Side chain changes in a minibinder against an Acidilobus PAD1/JAB1 protein

The starting design was a 70-residue minibinder that lay with two helices and its terminal loops against the target, a putative metal-dependent protease of the PAD1/JAB1 superfamily from Acidilobus. The structures and every shift in binding described here came from computation, and none was checked by experiment.

Target sequence: MKACEPLRLSRSLLEALSREASASGHEVVGFLLGVGCRALVVFPMENVASSSVEFLANPLDVVAAHNLAEALGLELIALYHSHPFGPAAPSSKDVEGMKWWPMTWLIVSAQGARAWRLAEGKAVEVPIELVA

Starting binder sequence: MDFEDMTKEERKKLLDKIKKAIEELLEELAKEYKGDDDAYKRIKKRFDKILKNLLIALADIEDDPDSDEN

Computed backbone of the complex, before any changes:
């Protein structure tokens, strides 16, 4: 498991994610690209699923995220998505998704953001460290 | 070296290098597509958002209290 713990990102990047989630009115999804466990680049993707409890990123966006990471010498270090009407905690669908995307997941809600990883079949919270 | 171990100046340089690389990729895409191509517009819109967030991150580094130490 190469899930980042802690997940490090700037307060401004976290605020930008929160603004994107609020502006969309629907679930947003994307990758955080970075070095080690520090997120540097927010890569927004199209969510082609119809509900907030289901992750289904546009496959072309996933390929583009990997290509950009390679071009920049960065890694995909976290997946983020929003829960517009729920807590910053993974649903059962999110836990299923973590089996396919075994990385740190950042979940953004109206109340804030929390990070998670999969450990022995269940979600475990990961500390977020706000850095400059 | 981890980002957390970098000096303020090294962090600025890395983010600026990332920004310039993305700008170069956008220039290359502009040569290959016409401005009204739907795929190009979608890619450009995404990269513009990425660049906006990088500029915010660069501004945060400059406003960091540690910036007064030079």
């Amino acid at each position: 498991m190469k899930a980042c713990e802690p997940l490090r990102l700037s307060r401004s990047l976290l605020e930008a994610l929160s603004r994107e989630a609020s502006a969309s009115g629907h679930e947003v999804v994307g990758f955080l690209l970075g070095v080690g466990c520090r997120a540097l680049v927010v890569f927004p993707m199209e969510n082609v699923a119809s509900s907030s409890v289901e992750f289904l990123a546009n496959p072309l966006d996933v390929v583009a995220a990997h290509n950009l990471a390679e071009a920049l010498g960065l890694e995909l270090i976290a997946l983020y998505h929003s829960h517009p009407f729920g807590p910053a905690a993974p649903s059962s669908k999110d836990v299923e998704g973590m089996k396919w995307w075994p990385m740190t997941w950042l979940i953004v809600s109206a109340q804030g953001a929390r990070a998670w990883r999969l450990a022995e079949g269940k979600a475990v919270e990961v500390p977020i460290e706000l850095v400059a | 070296m981890d980002f957390e171990d970098m000096t303020k100046e090294e962090r600025k340089k890395l983010l600026d290098k990332i920004k310039k690389a993305i700008e170069e990729l956008l220039e290359e895409l502009a040569k290959e597509y016409k401005g009204d191509d739907d795929a190009y517009k979608r890619i450009k819109k995404r990269f513009d958002k990425i660049l906006k967030n990088l500029l915010i991150a660069l501004a945060d580094i400059e406003d960091d209290p540690d910036s007064d130490e030079n």

In the binder's N-terminal loop, Phe3 rested on target Arg38 and Leu40, and Glu4 paired with target Arg8. The first helix laid Leu15, Ile18 and Ile22 over a hydrophobic stretch made of target Leu40, Leu72 and Leu74. The second helix ran from Arg42, near target Glu46 and Asp61, past target Pro44, Phe43 and Leu13, to Asp60 at target Ser12. Beyond it, binder Asp64 touched target Ala132. Each mutant was built on and compared with the best design so far, which I call the baseline.

The first mutant changed binder Arg42 to Asn, and the prediction made it one to drop, binding the target worse. Arg42 had reached from the second helix to form salt bridges with target Glu46 and Asp61. Asparagine is shorter and neutral, so it presumably could not replace that attraction. The mutant could not be placed reliably on the target, which left its new contacts unknown.

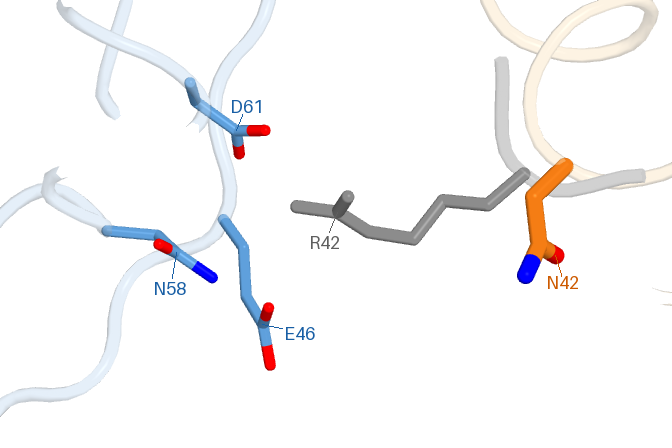
Binder Arg42 to Asn near target Glu46, Asn58 and Asp61, with the old side chain in gray, the new one in orange and target residues in blue. Throughout, dashed lines are the polar contacts of just the one model drawn; the text goes by what most predictions agree on, which may be fewer bonds.

Changing binder Arg46 to Tyr seemed to hurt binding in the model. One turn along from Arg42, this arginine had packed against target Phe43 and Pro44, hydrogen bonded to the Pro44 backbone and paired with Asp61. A tyrosine ring might offer packing, but it has no positive charge for the aspartate. No trustworthy arrangement of the complex emerged.

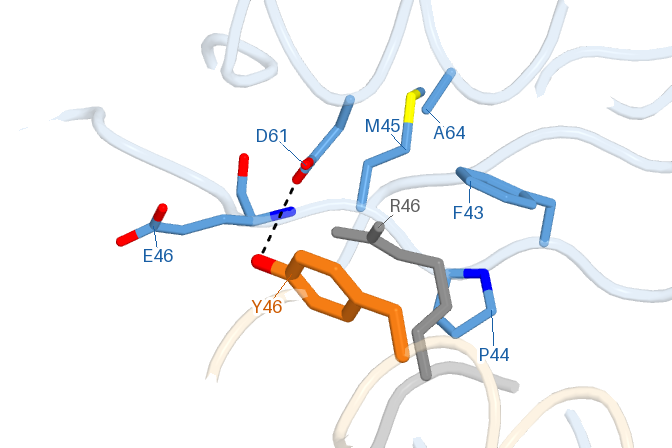
Binder Arg46 to Tyr beside target Phe43, Pro44, Glu46 and Asp61.

With binder Arg46 changed to Ala, the interface was predicted to bind worse, and the binder's position was uncertain. Alanine removes both the long stalk and the charged tip. Since a large ring and a small methyl group each fell short, I infer that this site suited arginine's particular combination of reach, hydrogen bonding and charge.

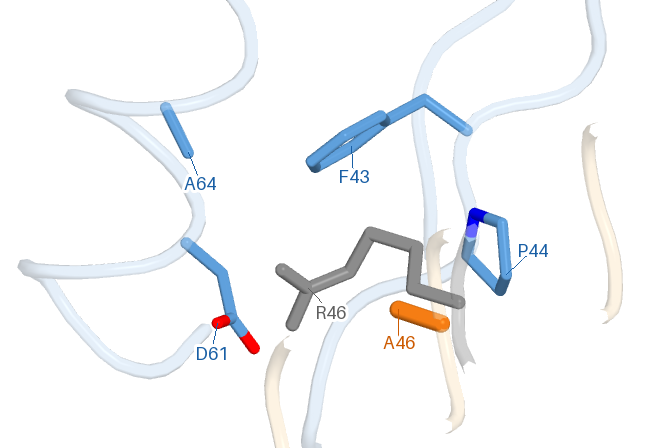
Binder Arg46 to Ala with target Phe43, Pro44, Asp61 and Ala64.

In terms of predicted binding, changing binder Glu4 to Asp made the design superior to the baseline. Glu4 had formed a salt bridge with target Arg8. Asp4 kept it, and also paired with and packed against target Arg38. The charge was the same and the side chain one carbon shorter, which probably put the carboxylate where both arginines could use it. Asp4 was carried forward.

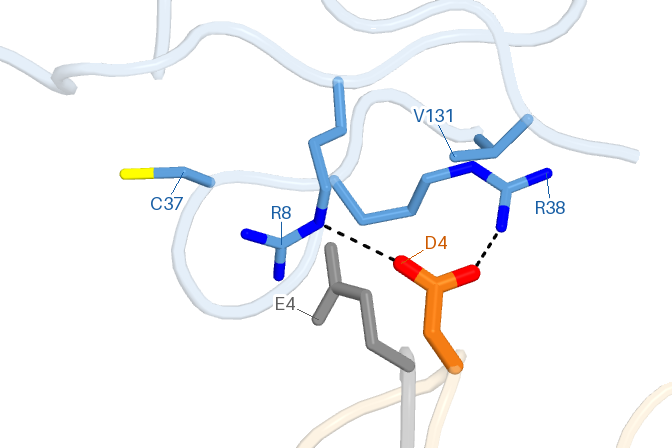
Binder Glu4 to Asp with target Arg8, Cys37, Arg38 and Val131.

The next mutant changed binder Asp4 to Trp and Asp60 to Trp, and its computed engagement of the target waned sharply. Asp4 had been paired with target Arg8 and Arg38, while Asp60, on the second helix, had hydrogen bonded to target Ser12. Bulky neutral rings seem a poor match for either polar site, but the model gave no dependable docking, and the loss could not be assigned to one change.

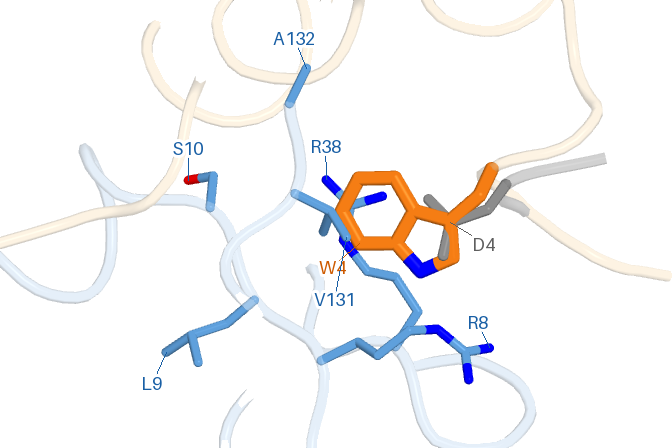
Binder Asp4 to Trp, with the mutant laid onto the earlier design's pose, near target Arg8, Ser10, Arg38 and Val131.

The mutant with binder Leu54 changed to Thr was predicted to engage the target far less strongly than the baseline did. Leu54, on the second helix, had only grazed target Leu40 and Val41, so its contacts did not explain a loss this large, and the mutant had no credible fit to inspect. Threonine is more polar and less comfortable in a helix, so an effect on the binder's own structure was possible.

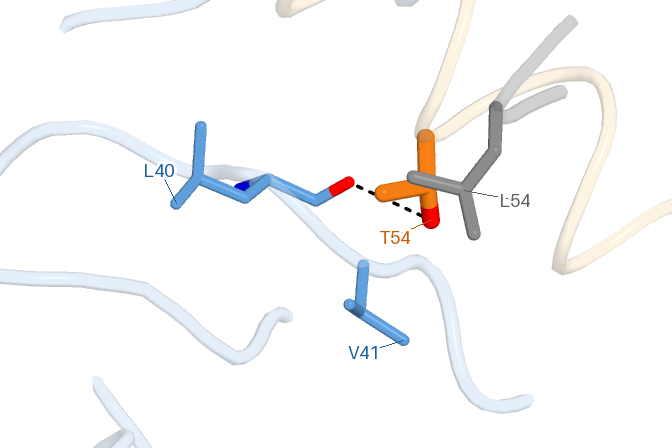
Binder Leu54 to Thr next to target Leu40 and Val41.

Changing binder Glu9 to Lys brought no real gain or loss in predicted binding. Neither side chain at this spot on the first helix kept up any contact with the target, which is probably why even a reversal of charge went unnoticed. The baseline kept Glu9.

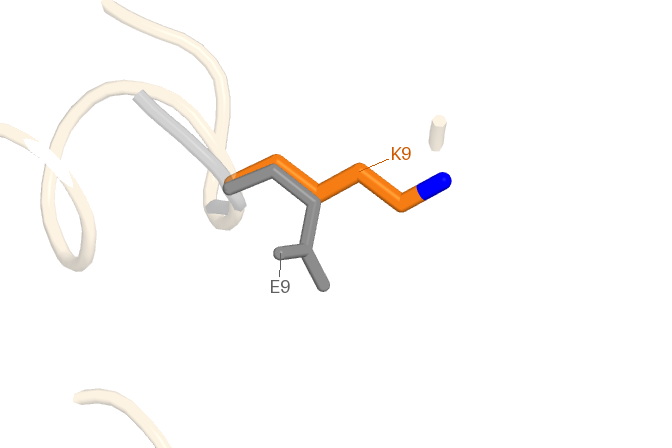
Binder Glu9 to Lys, with no target residue near enough to be drawn.

Changing binder Phe3 to Val appeared to hurt the computed binding. The phenyl ring had lain on target Arg38 and Leu40, and the mutant's placement was unreliable. Valine is hydrophobic too, but it may be too short to cover the leucine and the aliphatic part of the arginine from this loop.

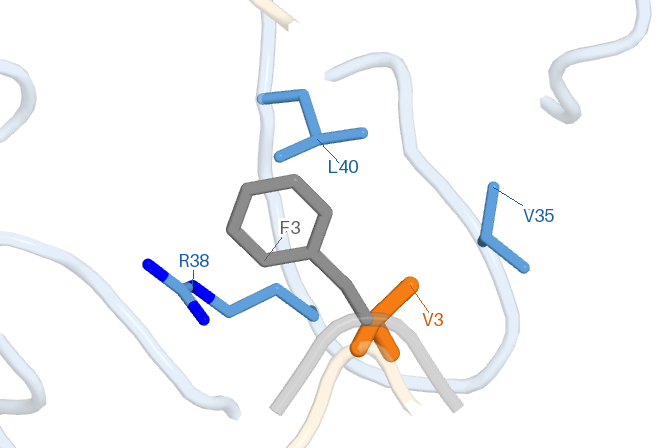
Binder Phe3 to Val against target Val35, Arg38 and Leu40.

With binder Asp4 changed to Tyr and binder Arg11 to Trp, the modelled interface bound far worse. Asp4 had held its salt bridges to target Arg8 and Arg38, and Arg11, on the first helix, had just brushed target Ala132. The model could not settle on a complex. Losing the acid at position 4 was a plausible cause, as in the other mutant with a ring there, but each of those carried a second change that could have been responsible.

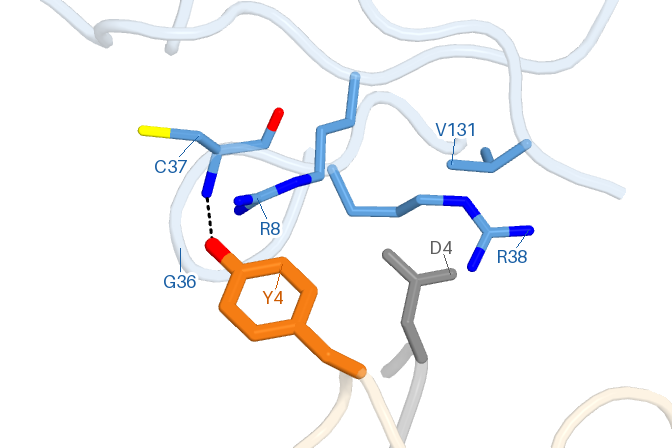
Binder Asp4 to Tyr near target Arg8, Cys37, Arg38 and Val131.

Changing binder Leu54 to Ile left the design on par with the baseline for predicted binding. Leucine had been in slight contact with target Leu40 and Val41, and isoleucine retained only a light touch on Val41. The exact shape of this side chain apparently mattered little to the target. Leu54 stayed.

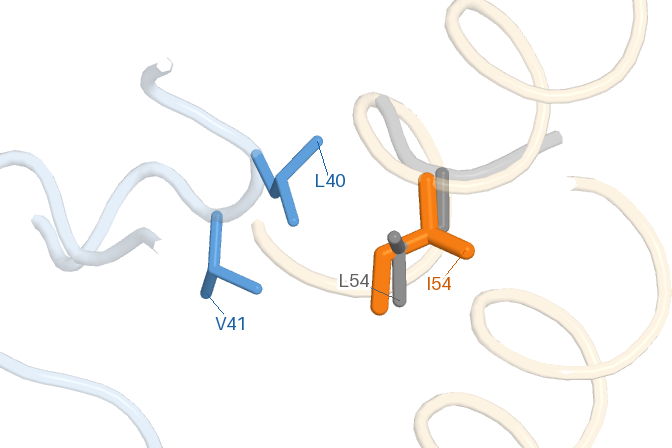
Binder Leu54 to Ile next to target Leu40 and Val41.

When binder Phe3 was changed to Ala, predicted engagement fell steeply. A methyl group could supply little of the ring's packing on target Arg38 and Leu40, and no convincing bound position was found. Alanine cost more than valine had, which suggested that the amount of hydrophobic surface mattered here.

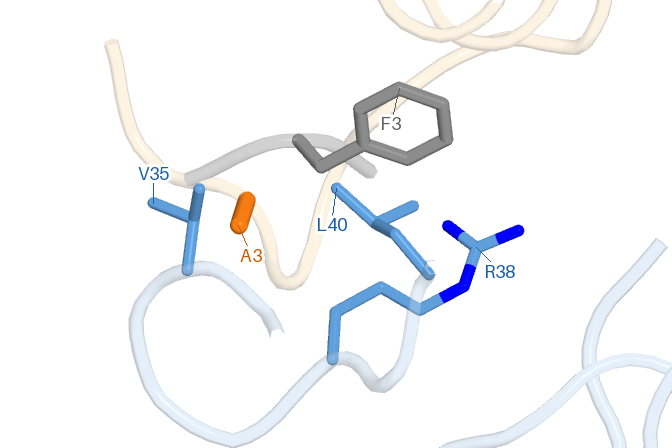
Binder Phe3 to Ala against target Val35, Arg38 and Leu40.

The mutant with binder Leu55 changed to Asp was predicted to engage the target far more strongly than the baseline did. Neither residue at this second-helix position made lasting contact with the target, so the contacts did not account for the gain. Swapping a greasy side chain for a charged one might have favored a better arrangement of the binder itself, but that is a guess. Asp55 joined Asp4 in the baseline.

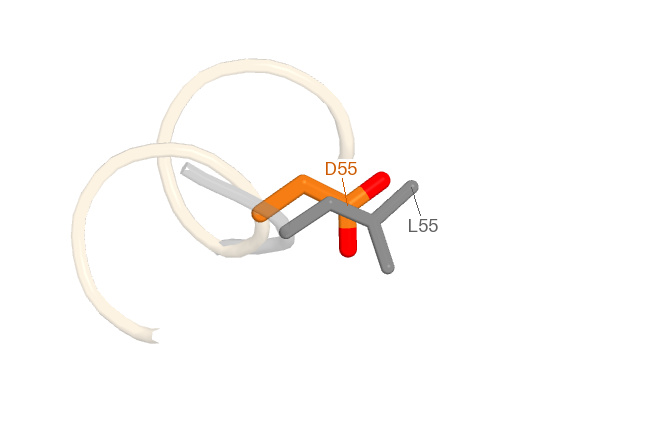
Binder Leu55 to Asp, with no target residue close enough to show.

Changing binder Ile56 to Gln gave a mutant to drop, with much worse predicted binding. Isoleucine had packed on target Ser12, which glutamine scarcely reached. Elsewhere, binder Leu15 lost its packing on target Leu40 and binder Asn53 lost its packing on target Leu13. Binder Arg11 also moved away from the like charge of target Arg38, but any relief was evidently not enough. The spread of these effects suggested that a compact hydrophobic residue at 56 helped seat the whole binder.

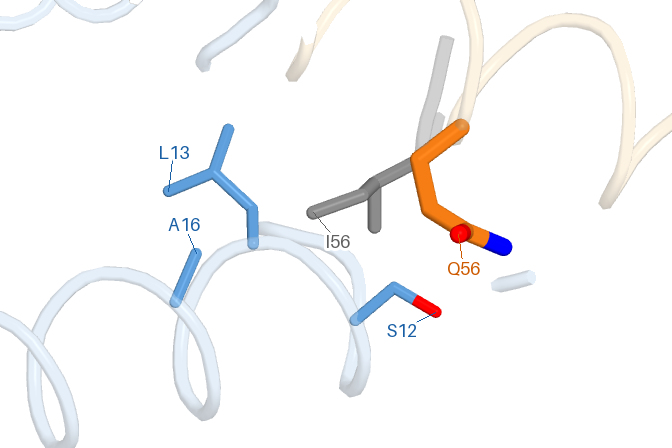
Binder Ile56 to Gln by target Ser12, Leu13 and Ala16.

Changing binder Arg11 to Leu seemed to hurt binding badly in the prediction. In this baseline, Arg11 sat close to target Arg38, which looked repulsive, but it also hydrogen bonded to the backbone of target Ala132. Leucine can make no such side chain bond, and the mutant's docking was too uncertain to read. The arginine's polar tip may have been worth more than the repulsion cost, which would also fit the earlier double mutant containing Trp11.

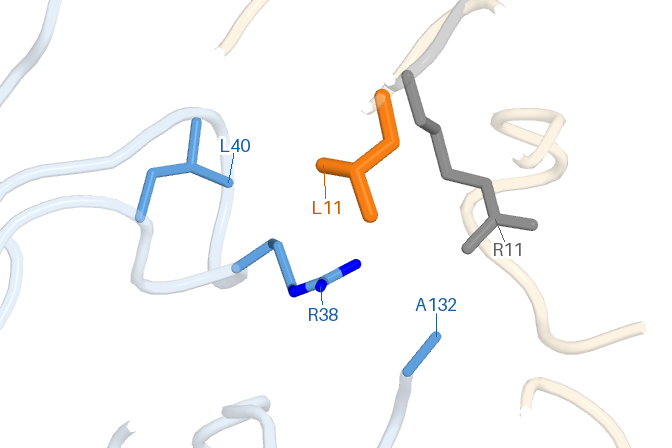
Binder Arg11 to Leu near target Arg38, Leu40 and Ala132.

With binder Phe3 changed to Ile, the interface was computed to bind about the same. Isoleucine packed on target Arg38 and Leu40 just as the ring had. Binder Ile18 gained packing on target Leu40, and binder Asp60 gained packing on target Ser12 and a hydrogen bond to the backbone of target Arg11, while binder Asp2 lost a salt bridge with target Arg8. Read alongside valine and alanine, this implied that position 3 needed enough hydrophobic bulk but did not have to be aromatic. Phe3 was retained.

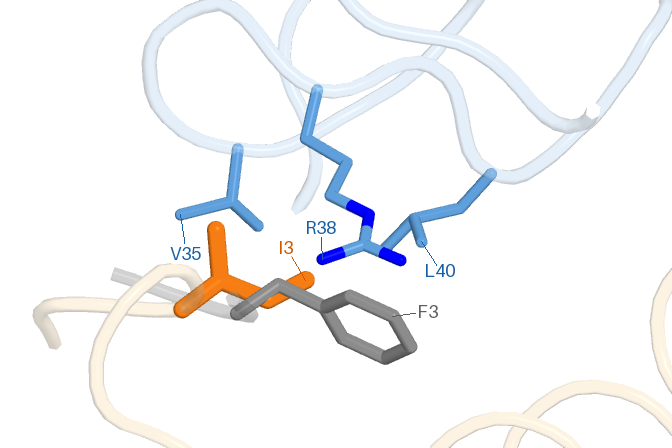
Binder Phe3 to Ile against target Val35, Arg38 and Leu40.

Changing binder Ala57 to Val together with Asp66 to Pro made the design superior to the baseline in predicted binding. Ala57, on the second helix, had made no steady contact, whereas Val57 packed on target Leu13. Binder Asp60 also gained a hydrogen bond to the backbone of target Ser12. Position 66, in the C-terminal loop, had no persistent target contact before or after. The added hydrophobic packing is a tempting explanation, but proline could have helped by stiffening the tail, and neither change was tried alone. Both were carried forward.

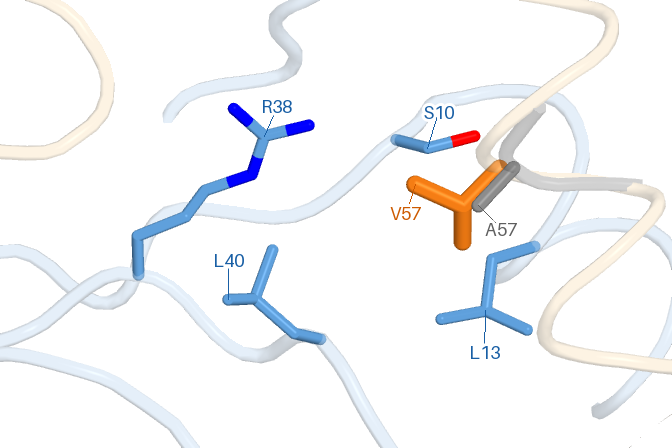
Binder Ala57 to Val with target Ser10, Leu13, Arg38 and Leu40.

After binder Asp5 was changed to Glu, predicted engagement persisted essentially unchanged. Neither acid at this loop position held on to the target, and although binder Phe3 picked up packing on target Val35, that brought no clear benefit. Side chain length seemed unimportant here, unlike next door at position 4, where the acid had partners. The baseline kept Asp5.

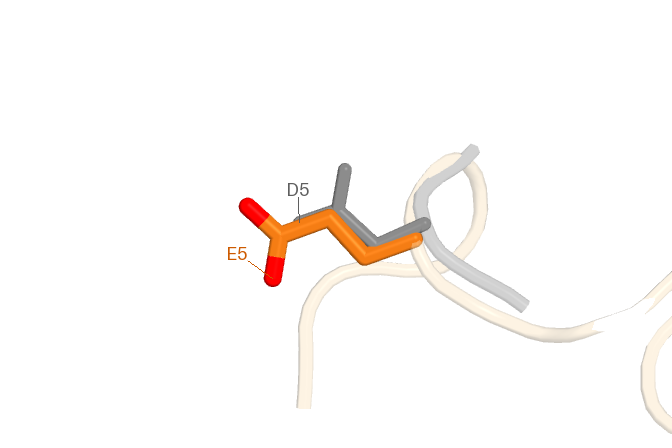
Binder Asp5 to Glu, with no target residue within drawing range.

Binder Leu54 was changed to Thr again, now on the baseline containing Asp55, Val57 and Pro66, and the mutant was predicted to engage the target about as strongly as that baseline did. Leucine had skimmed target Leu40 and Val41, and threonine skimmed only Val41. The same change had been very costly earlier, so the target apparently had no fixed need for leucine here. The intervening changes may have made the binder more tolerant, though the contacts did not show how. Leu54 was left in place.

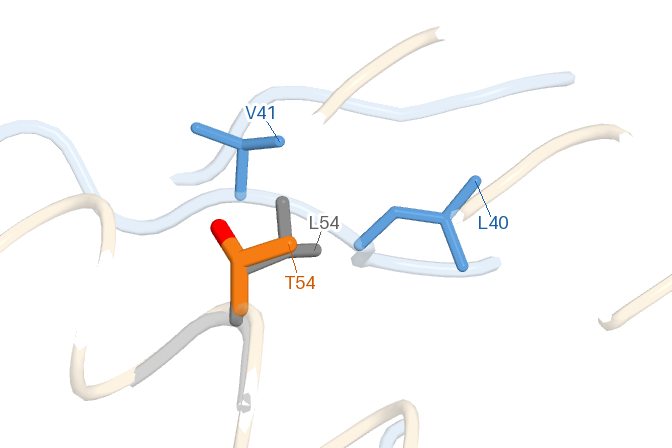
Binder Leu54 to Thr in the later baseline, next to target Leu40 and Val41.

The best design overall therefore carried Glu4 to Asp, Leu55 to Asp, Ala57 to Val and Asp66 to Pro. It was predicted to bind far better than the starting design, and its interface was modelled with confidence.

Final binder sequence: MDFDDMTKEERKKLLDKIKKAIEELLEELAKEYKGDDDAYKRIKKRFDKILKNLDIVLADIEDDPPSDEN

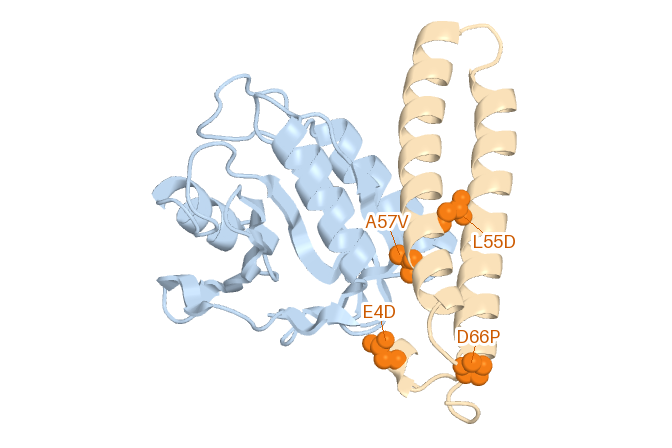
The whole final complex, with the target in pale blue, the binder in pale orange and the side chains that differ from the start as orange spheres.

For this target, the predictions favored a hydrophobic interface with well-placed charges around it. At the binder's N-terminus, they favored Phe or Ile at position 3 to cover target Arg38 and Leu40, and a short acid at 4, which in the final model paired with Arg38. On the first helix they favored Arg11 over leucine. Binder Leu15, Ile18 and Ile22 still covered target Leu40, Leu72 and Leu74, and Ile50 lay on target Phe43 and Pro44, though none of these was varied.

Along the second helix, the predictions favored Arg46 for target Phe43, Pro44 and Asp61, and Arg42 over asparagine, although the Arg42 salt bridges were not among the final contacts. They favored hydrophobic Ile56 against target Ser12 and Leu13, with Val57 beside it supported only in combination with Pro66. Binder Asp60 supplied hydrogen bonds to target Ser10 and Ser12, and Asp55 was strongly preferred to leucine despite making no steady contact. The changes to avoid, by these predictions, were small side chains at 3, giving up the arginines at 11, 42 or 46, glutamine at 56 and, less certainly, large aromatic rings in place of the acids at 4 and 60.